The target is a flavodoxin-like domain-containing protein from a Bacillota bacterium, and the sequence shown may be just one domain of it.

Target sequence: MRVLIMHSSEGKTTDLAQALQRSFEKEGSRTDLVSASASGSTPVSSAPYDLVCLVSSFSGLFKPKVPVEIDSILKRCTRLEGKKGAAFVPAKMGSTKALKVLMGLMEKQGVIVDYFSTLGSEADTQTAAKRLARSAR

Starting nanobody (VHH), numbered sequentially rather than by an antibody scheme: DVQLVESGGGLVQPGGSLRLSCAASESNFSSYNMAWYRQGPGEQRELVAVIWANGETWYADSVKGRFTISRDNAKNMVYLLMSNLRPEDTAVYYCNRNRYEPWGQGTQVTVSS

In silico complex, binder last:
């Protein structure tokens, strides 16, 4: 399975995205990791990938917001219509509503959301990678 | 081990309604986020609706406004009320904790005139 992981730039979120990458590779997937804050002249393409993962920080409790860079990278990413996706946010208060916000942004780009989770540790990334790798078989 | 038993499927005409039920054997059911998935002929299993432990819900765009997910924590039950059914809703329906194996046997919904 080929997995694209796009993530917001906060340090903890970057660490979780890197752990998710390792967990997918341990399950036999090929992965690319892209920071939403990375500058570059080349748009991100989802075409080579079977799955697109978003790992996003958030702020706020009752009406959480994801960083504008997540909305921006989703809009810059090409070939998302019909692509399977997975949504992740850090495990903390407000995470359920933050997941709904992230899933909504992904759907607006035509992504078919297939998985959602909070990530509190590397163990959570291992669980996600195992479950998603099984669905690809 | 968690056992999930789906029921309530059947044959229905376009525009009809069905209520699916999912019985869970897990004693800490109220702490889990639950979801309905469906798998049409020759298709991959896809997420349809989510109900979080805190009662928040989410629906895939294909079913939004037509399907309603609910739960009864006292009875360890999840429900999917499906209204205005269409042929493309034909699938085996599964309830699950976010792709947790093993899956139940599912319940067949067939929408045909």
């Amino acid at each position: 399975m080929r997995v694209l992981i796009m993530h917001s730039s906060e340090g903890k979120t970057t660490d979780l995205a890197q752990a998710l990458q390792r967990s997918f590779e341990k399950e036999g997937s090929r992965t690319d990791l892209v920071s939403a804050s990375a500058s570059g002249s080349t748009p991100v393409s989802s075409a080579p990938y079977d799955l697109v993962c978003l790992v996003s920080s958030f702020s706020g409790l009752f009406k959480p917001k994801v960083p504008v860079e997540i909305d921006s990278i989703l809009k810059r990413c090409t070939r998302l219509e019909g692509k399977k996706g997975a949504a992740f946010v850090p495990a903390k208060m407000g995470s359920t509503k933050a997941l709904k916000v992230l899933m909504g942004l992904m759907e607006k780009q035509g992504v078919i959301v297939d998985y959602f989770s909070t990530l509190g540790s590397e163990a959570d990334t291992q669980t996600a990678a195992k479950r998603l790798a099984r669905s690809a078989r | 081990d968690v056992q999930l038993v789906e029921s309530g499927g059947g044959l229905v005409q376009p525009g009809g309604s069905l209520r699916l039920s999912c019985a869970a054997s897990e004693s800490n059911f109220s702490s889990y986020n639950m979801a309905w998935y469906r798998q049409g002929p020759g298709e991959q299993r896809e997420l349809v609706a989510v109900i979080w432990a805190n009662g928040e819900t989410w629906y895939a765009d294909s079913v939004k406004g037509r399907f309603t997910i609910s739960r009864d924590n006292a009875k360890n039950m999840v429900y999917l009320l499906m209204s205005n059914l269409r042929p493309e809703d034909t699938a085996v329906y599964y309830c699950n904790r976010n792709r947790y194996e093993p899956w139940g046997q599912g319940t067949q919904v067939t929408v045909s005139s």

The site spans a helix running from Thr96 to Glu107, a loop and strand from Ile112 to Phe116, a second helix bearing Arg131 to Ser135, and Lys84 on another strand. Every structure and binding outcome here is computed, not measured. Each variant is built on and compared with the incumbent, the best design so far.

## Variant 1: V50I, W52F, Y100D

Q: In the binder's CDR2, Val50 rests on target Phe116, and Trp52 on Thr96, Lys100, Met103 and Phe116. In CDR3, Tyr100 lies against target Arg131. Is it true that V50I, W52F and Y100D together would leave binding unaffected?

A: No, predicted binding rises, and this becomes the incumbent. Ile50 and Phe52 keep the old contacts except Met103. Asp100 adds a salt bridge to Arg131, while binder Arg97 loses its backbone hydrogen bond there. The charge pairing plausibly helps, but no mutation is tested alone.

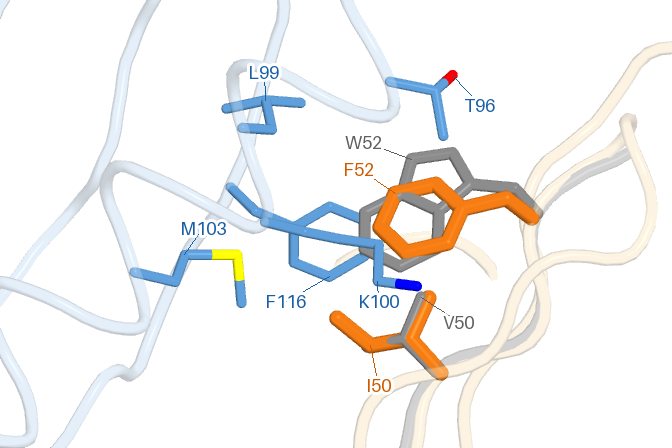
W52F and V50I near target Thr96, Lys100, Met103 and Phe116, with old side chains gray, new ones orange and target residues blue. Only one of the repeated predictions is pictured each time, with dashes for its possible hydrogen bonds; the description keeps to bonds found in a majority of the models.

## Variant 2: E56F

Q: Binder Glu56, in CDR2, touches target Thr96 and forms salt bridges with Lys97 and Lys100. Determine whether binding rises after E56F.

A: No, predicted binding falls sharply, and no reliable pose emerges. A neutral ring cannot pair with the lysines, which probably explains the loss.

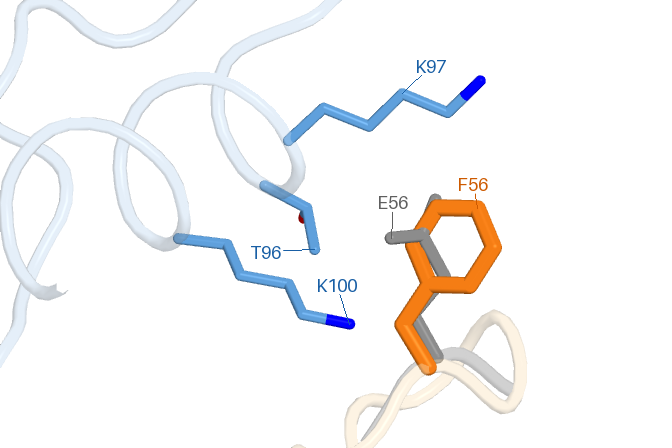
E56F beside target Thr96, Lys97 and Lys100.

## Variant 3: S31R

Q: Binder Ser31, in CDR1, has no consistent contact with the target. Does S31R make the binder less sticky?

A: No, it is predicted to be about equally sticky, and the incumbent stays. Arginine finds no lasting partner either, so this position seems to lie outside the interface.

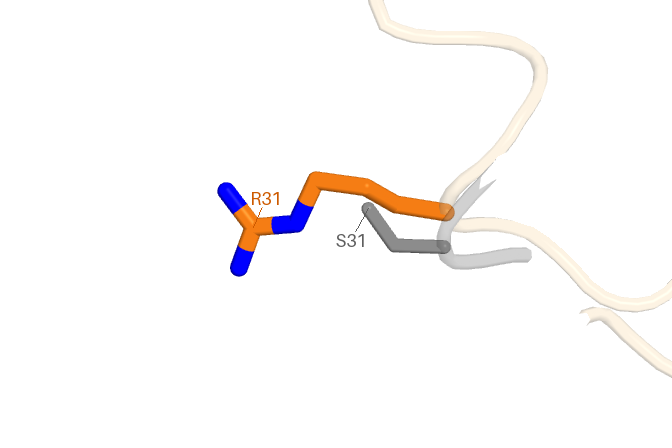
S31R, with no target residue close enough to draw.

## Variant 4: N54L

Q: Binder Asn54, in CDR2, only grazes target Thr96. Is N54L harmful or helpful to the complex?

A: Very harmful in the prediction, which no longer settles on a pose. So light a contact does not explain this. Asparagine often supports tight turns, and it may shape this loop.

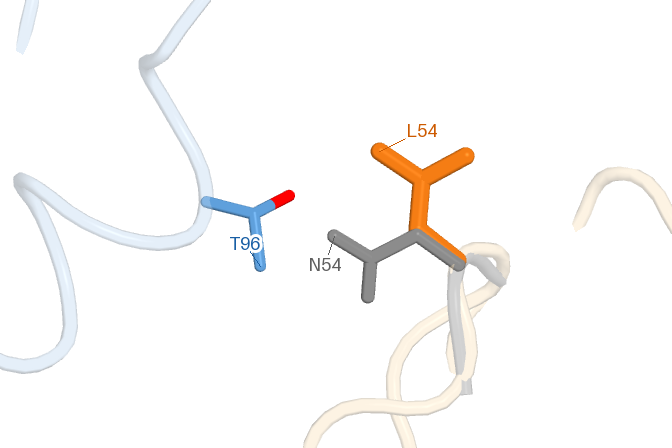
N54L near target Thr96, with the variant laid onto the earlier design's pose.

## Variant 5: N33P, F52G, N54Q

Q: Binder Asn33, in CDR1, brushes target Phe116. Phe52 sits against Thr96, Lys100 and Phe116, and Asn54 skims Thr96. Would N33P, F52G and N54Q leave binding unaffected?

A: No, predicted binding drops steeply, with no dependable pose. Glycine removes the ring's packing and proline constrains the backbone, but any of the mutations could be responsible.

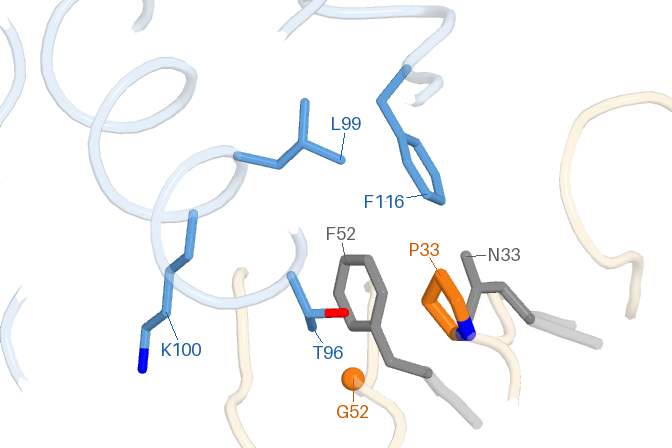
F52G and N33P near target Thr96, Lys100 and Phe116.

## Variant 6: F52I

Q: Binder Phe52 lies among target Thr96, Lys100 and Phe116. Determine whether binding rises after F52I.

A: No, computed binding falls a long way, and the placement becomes uncertain. Hydrophobicity alone appears insufficient: branched isoleucine probably cannot fill the space as the flat rings of phenylalanine and tryptophan do.

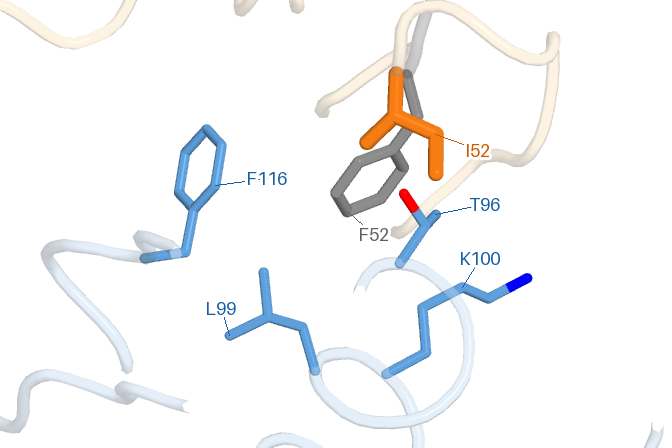
F52I near target Thr96, Lys100 and Phe116, with the variant laid onto the earlier design's pose.

## Variant 7: E56W

Q: Binder Glu56 pairs with target Lys97 and Lys100 beside Thr96. With E56W, does the binder become less sticky?

A: Yes, it is predicted to be much less sticky, with no credible pose. As with phenylalanine, aromatic bulk seems a poor substitute for negative charge here.

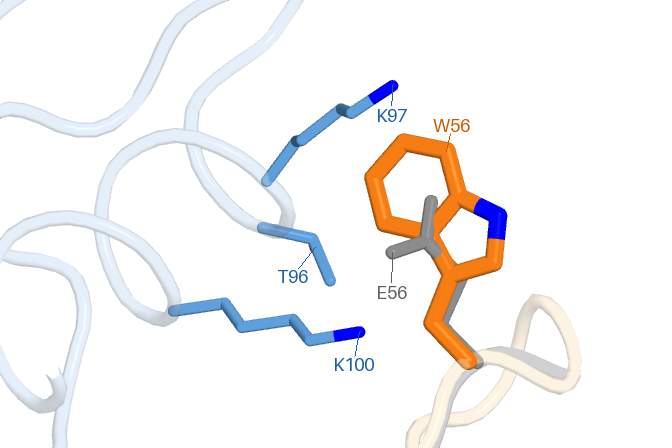
E56W beside target Thr96, Lys97 and Lys100.

## Variant 8: F52E, T57N, D100K

Q: Binder Phe52 contacts target Thr96, Lys100 and Phe116. Thr57, also in CDR2, makes a backbone hydrogen bond with target Lys100, and Asp100 pairs with Arg131. Are F52E, T57N and D100K together harmful or helpful?

A: Strongly harmful in the model, leaving no trustworthy pose. A charge replaces the packing ring, and the new lysine would face a positive arginine. Both are plausible causes, though neither is isolated.

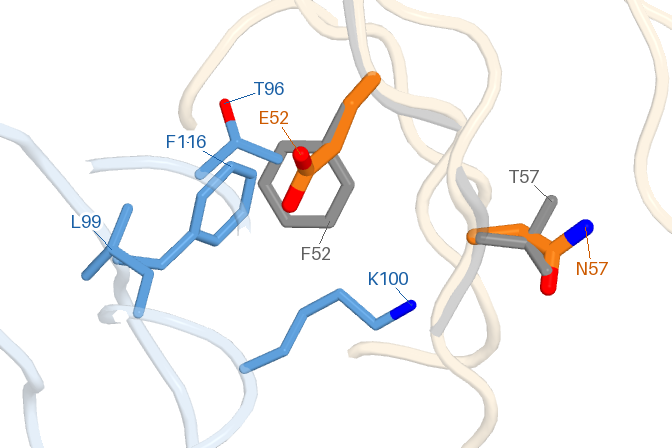
F52E and T57N near target Thr96, Lys100 and Phe116, with the variant laid onto the earlier design's pose.

## Variant 9: R99L

Q: Binder Arg99, in CDR3, lies against target Asp114 and Ser135, forming a salt bridge with Asp114 and a hydrogen bond to its backbone. Is it true that R99L would leave binding unaffected?

A: No, predicted binding rises, giving a new incumbent. Leu99 nestles against target Asp114, Tyr115 and Leu132. Binder Tyr37 now hydrogen-bonds to the Asp114 backbone, Ile50 reaches Met103, and Arg97 regains its bond to Arg131. Nonpolar packing and these added contacts apparently outweigh the lost salt bridge.

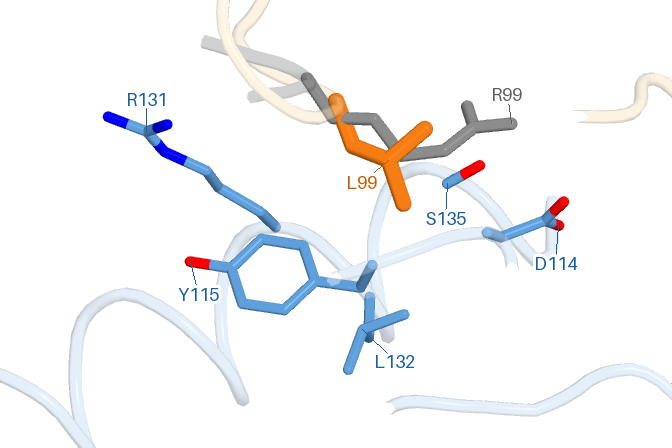
R99L among target Asp114, Tyr115, Leu132 and Ser135.

## Variant 10: A35S, T57Y, L99Y

Q: Binder Ala35, in CDR1, has no stable target contact. Thr57 bonds through its backbone to target Lys100, and Leu99 touches Asp114, Tyr115 and Leu132. Determine whether binding rises after A35S, T57Y and L99Y.

A: No, predicted binding falls. Ser35 grazes Phe116, and Tyr57 keeps the backbone bond. Tyr99 and binder Leu47 gain hydrogen bonds to Asp114, but Tyr99 trades Leu132 for Ser135, and Arg97 loses its bond to Arg131. Tyrosine may fit less well than leucine, although the other mutations could contribute.

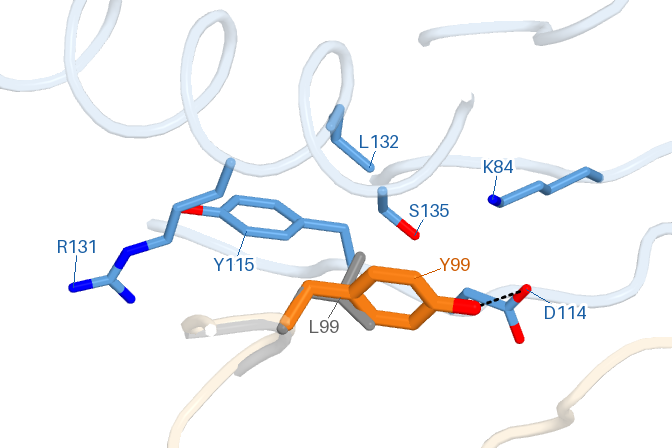
L99Y among target Asp114, Tyr115, Leu132 and Ser135.

## Variant 11: W58Y, N98Q, L99G

Q: Binder Trp58, in CDR2, covers target Lys100 and Met103. Asn98, in CDR3, contacts Tyr115 and Phe116 and hydrogen-bonds to the Phe116 backbone and Arg131. Leu99 meets Asp114, Tyr115 and Leu132. Do W58Y, N98Q and L99G make the binder less sticky?

A: Yes, far less sticky by prediction, and no pose is convincing. A smaller ring, a longer amide and a missing side chain could each loosen the fit.

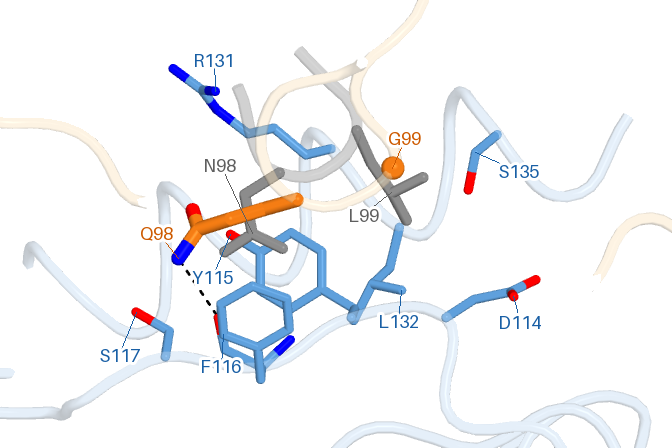
N98Q and L99G near target Asp114, Tyr115, Phe116, Arg131 and Leu132.

## Variant 12: L99P

Q: Binder Leu99 rests against target Asp114, Tyr115 and Leu132. Is L99P harmful or helpful to the complex?

A: Predicted to be very harmful. Pro99 keeps only the Tyr115 packing. It gains a backbone hydrogen bond with Arg131, but binder Arg97 and Asn98 lose theirs. Proline's shorter reach and rigid backbone probably rearrange CDR3.

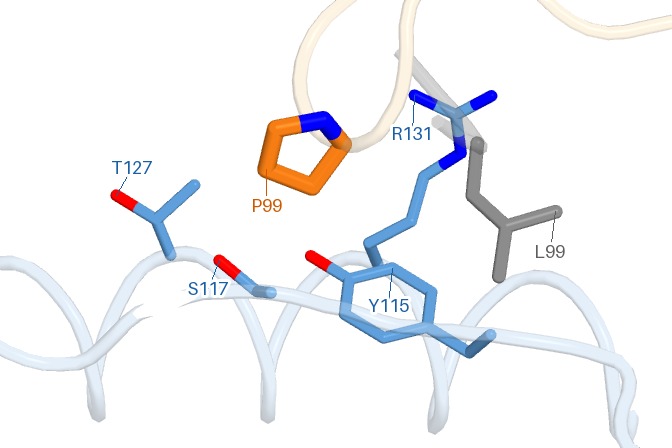
L99P near target Tyr115 and Arg131, with the old binder laid onto the new pose.

## Variant 13: F52E, N54M, E101P

Q: Binder Phe52 meets target Thr96, Lys100 and Phe116, Asn54 brushes Thr96, and Glu101, in CDR3, leans on Arg134. Would F52E, N54M and E101P leave binding unaffected?

A: No, predicted binding drops heavily, and the pose is unresolved. Positions 52 and 54 have each proved sensitive alone, so this says little about Pro101.

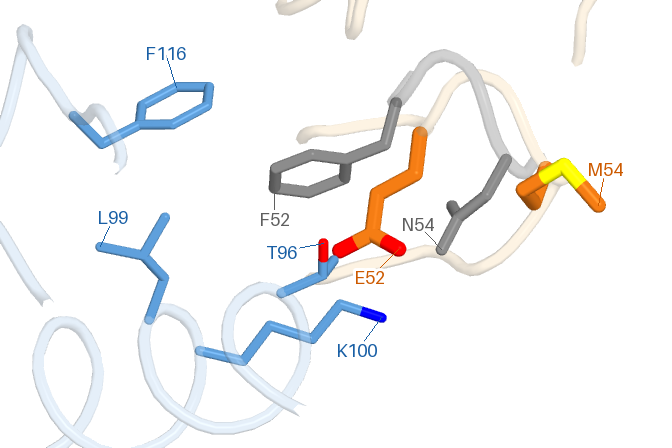
F52E and N54M near target Thr96, Lys100 and Phe116.

## Variant 14: D100E

Q: Binder Asp100 touches target Arg131 and forms a salt bridge with it. Determine whether binding rises after D100E.

A: No, predicted binding stays about level, and Asp100 is kept. Glutamate preserves both interactions, suggesting that flexible Arg131 accommodates either length of acid.

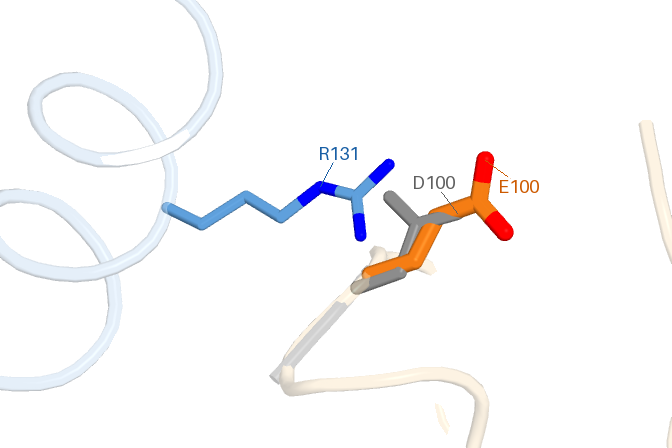
D100E beside target Arg131.

## Variant 15: N33D

Q: In the incumbent, binder Asn33 rests against target Phe116. With N33D, does the binder become less sticky?

A: No, it is predicted to be stickier and becomes the incumbent. Asp33 touches the same ring, so the contacts do not explain the gain. Longer-range attraction to this lysine- and arginine-rich face is one possibility.

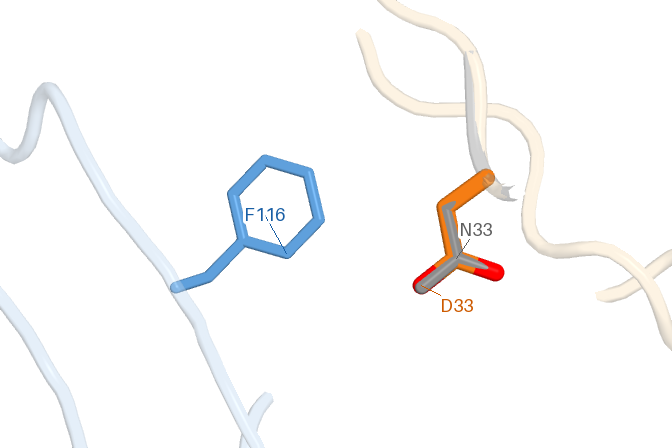
N33D beside target Phe116.

## Variant 16: I50V, W58F, N98D

Q: Binder Ile50 contacts target Met103 and Phe116, and Trp58 spans Lys100, Met103 and Glu107. Asn98 lies on Tyr115 and Phe116, bonding to the Phe116 backbone and Arg131. Are I50V, W58F and N98D together harmful or helpful?

A: Severely harmful in the prediction, with no reliable pose. Valine and phenylalanine offer less packing surface, and aspartate lacks asparagine's side-chain hydrogen-bond donor. Their separate effects are unknown.

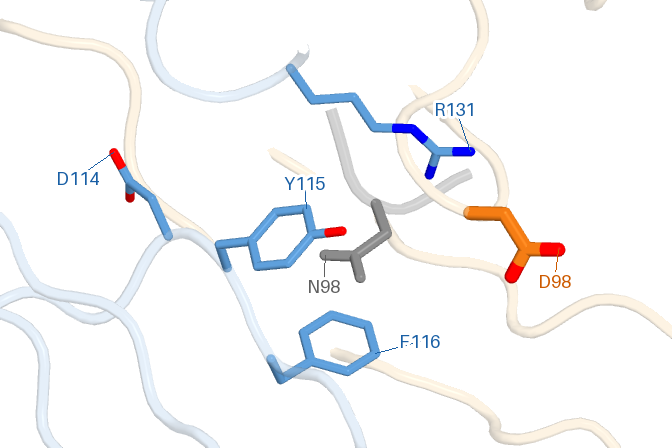
N98D near target Tyr115, Phe116 and Arg131, with the variant laid onto the earlier design's pose.

## The resulting design

The best design is variant 15, carrying N33D, V50I, W52F, R99L and Y100D. Its predicted binding is far better than the starting design's, and its interface is modelled with confidence.

Final sequence: DVQLVESGGGLVQPGGSLRLSCAASESNFSSYDMAWYRQGPGEQRELVAIIFANGETWYADSVKGRFTISRDNAKNMVYLLMSNLRPEDTAVYYCNRNLDEPWGQGTQVTVSS

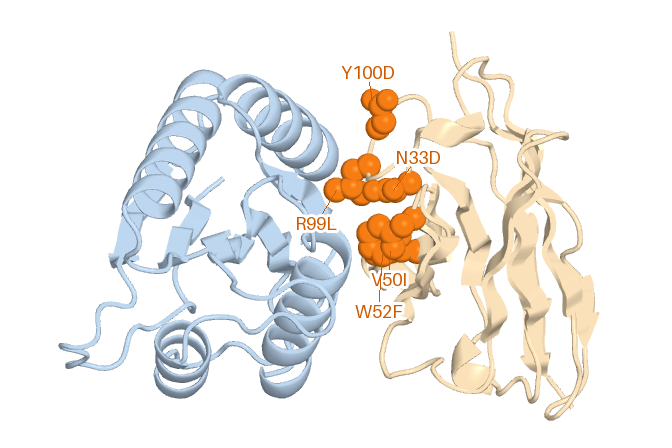
The whole final complex, with the target pale blue, the binder pale orange and the side chains that differ from the start as orange spheres.

## What this target wants

The predictions favor close packing around target Phe116 and Met103, with acids facing the basic residues nearby. On the binder, that means an aromatic ring at 52, glutamate at 56 for target Lys97 and Lys100, and either acid at 100 for Arg131. Leucine is favored at 99, against target Tyr115 and Leu132. Aspartate is favored at 33 and asparagine at 54, for reasons the contacts leave open.

Binder Ile50, Trp58 and Asn98 also carry the modelled interface and seem worth keeping, though they were changed only alongside other positions. Position 31 appears tolerant. The predictions argue against aromatics at 56, losing the ring at 52, leucine at 54 and proline at 99.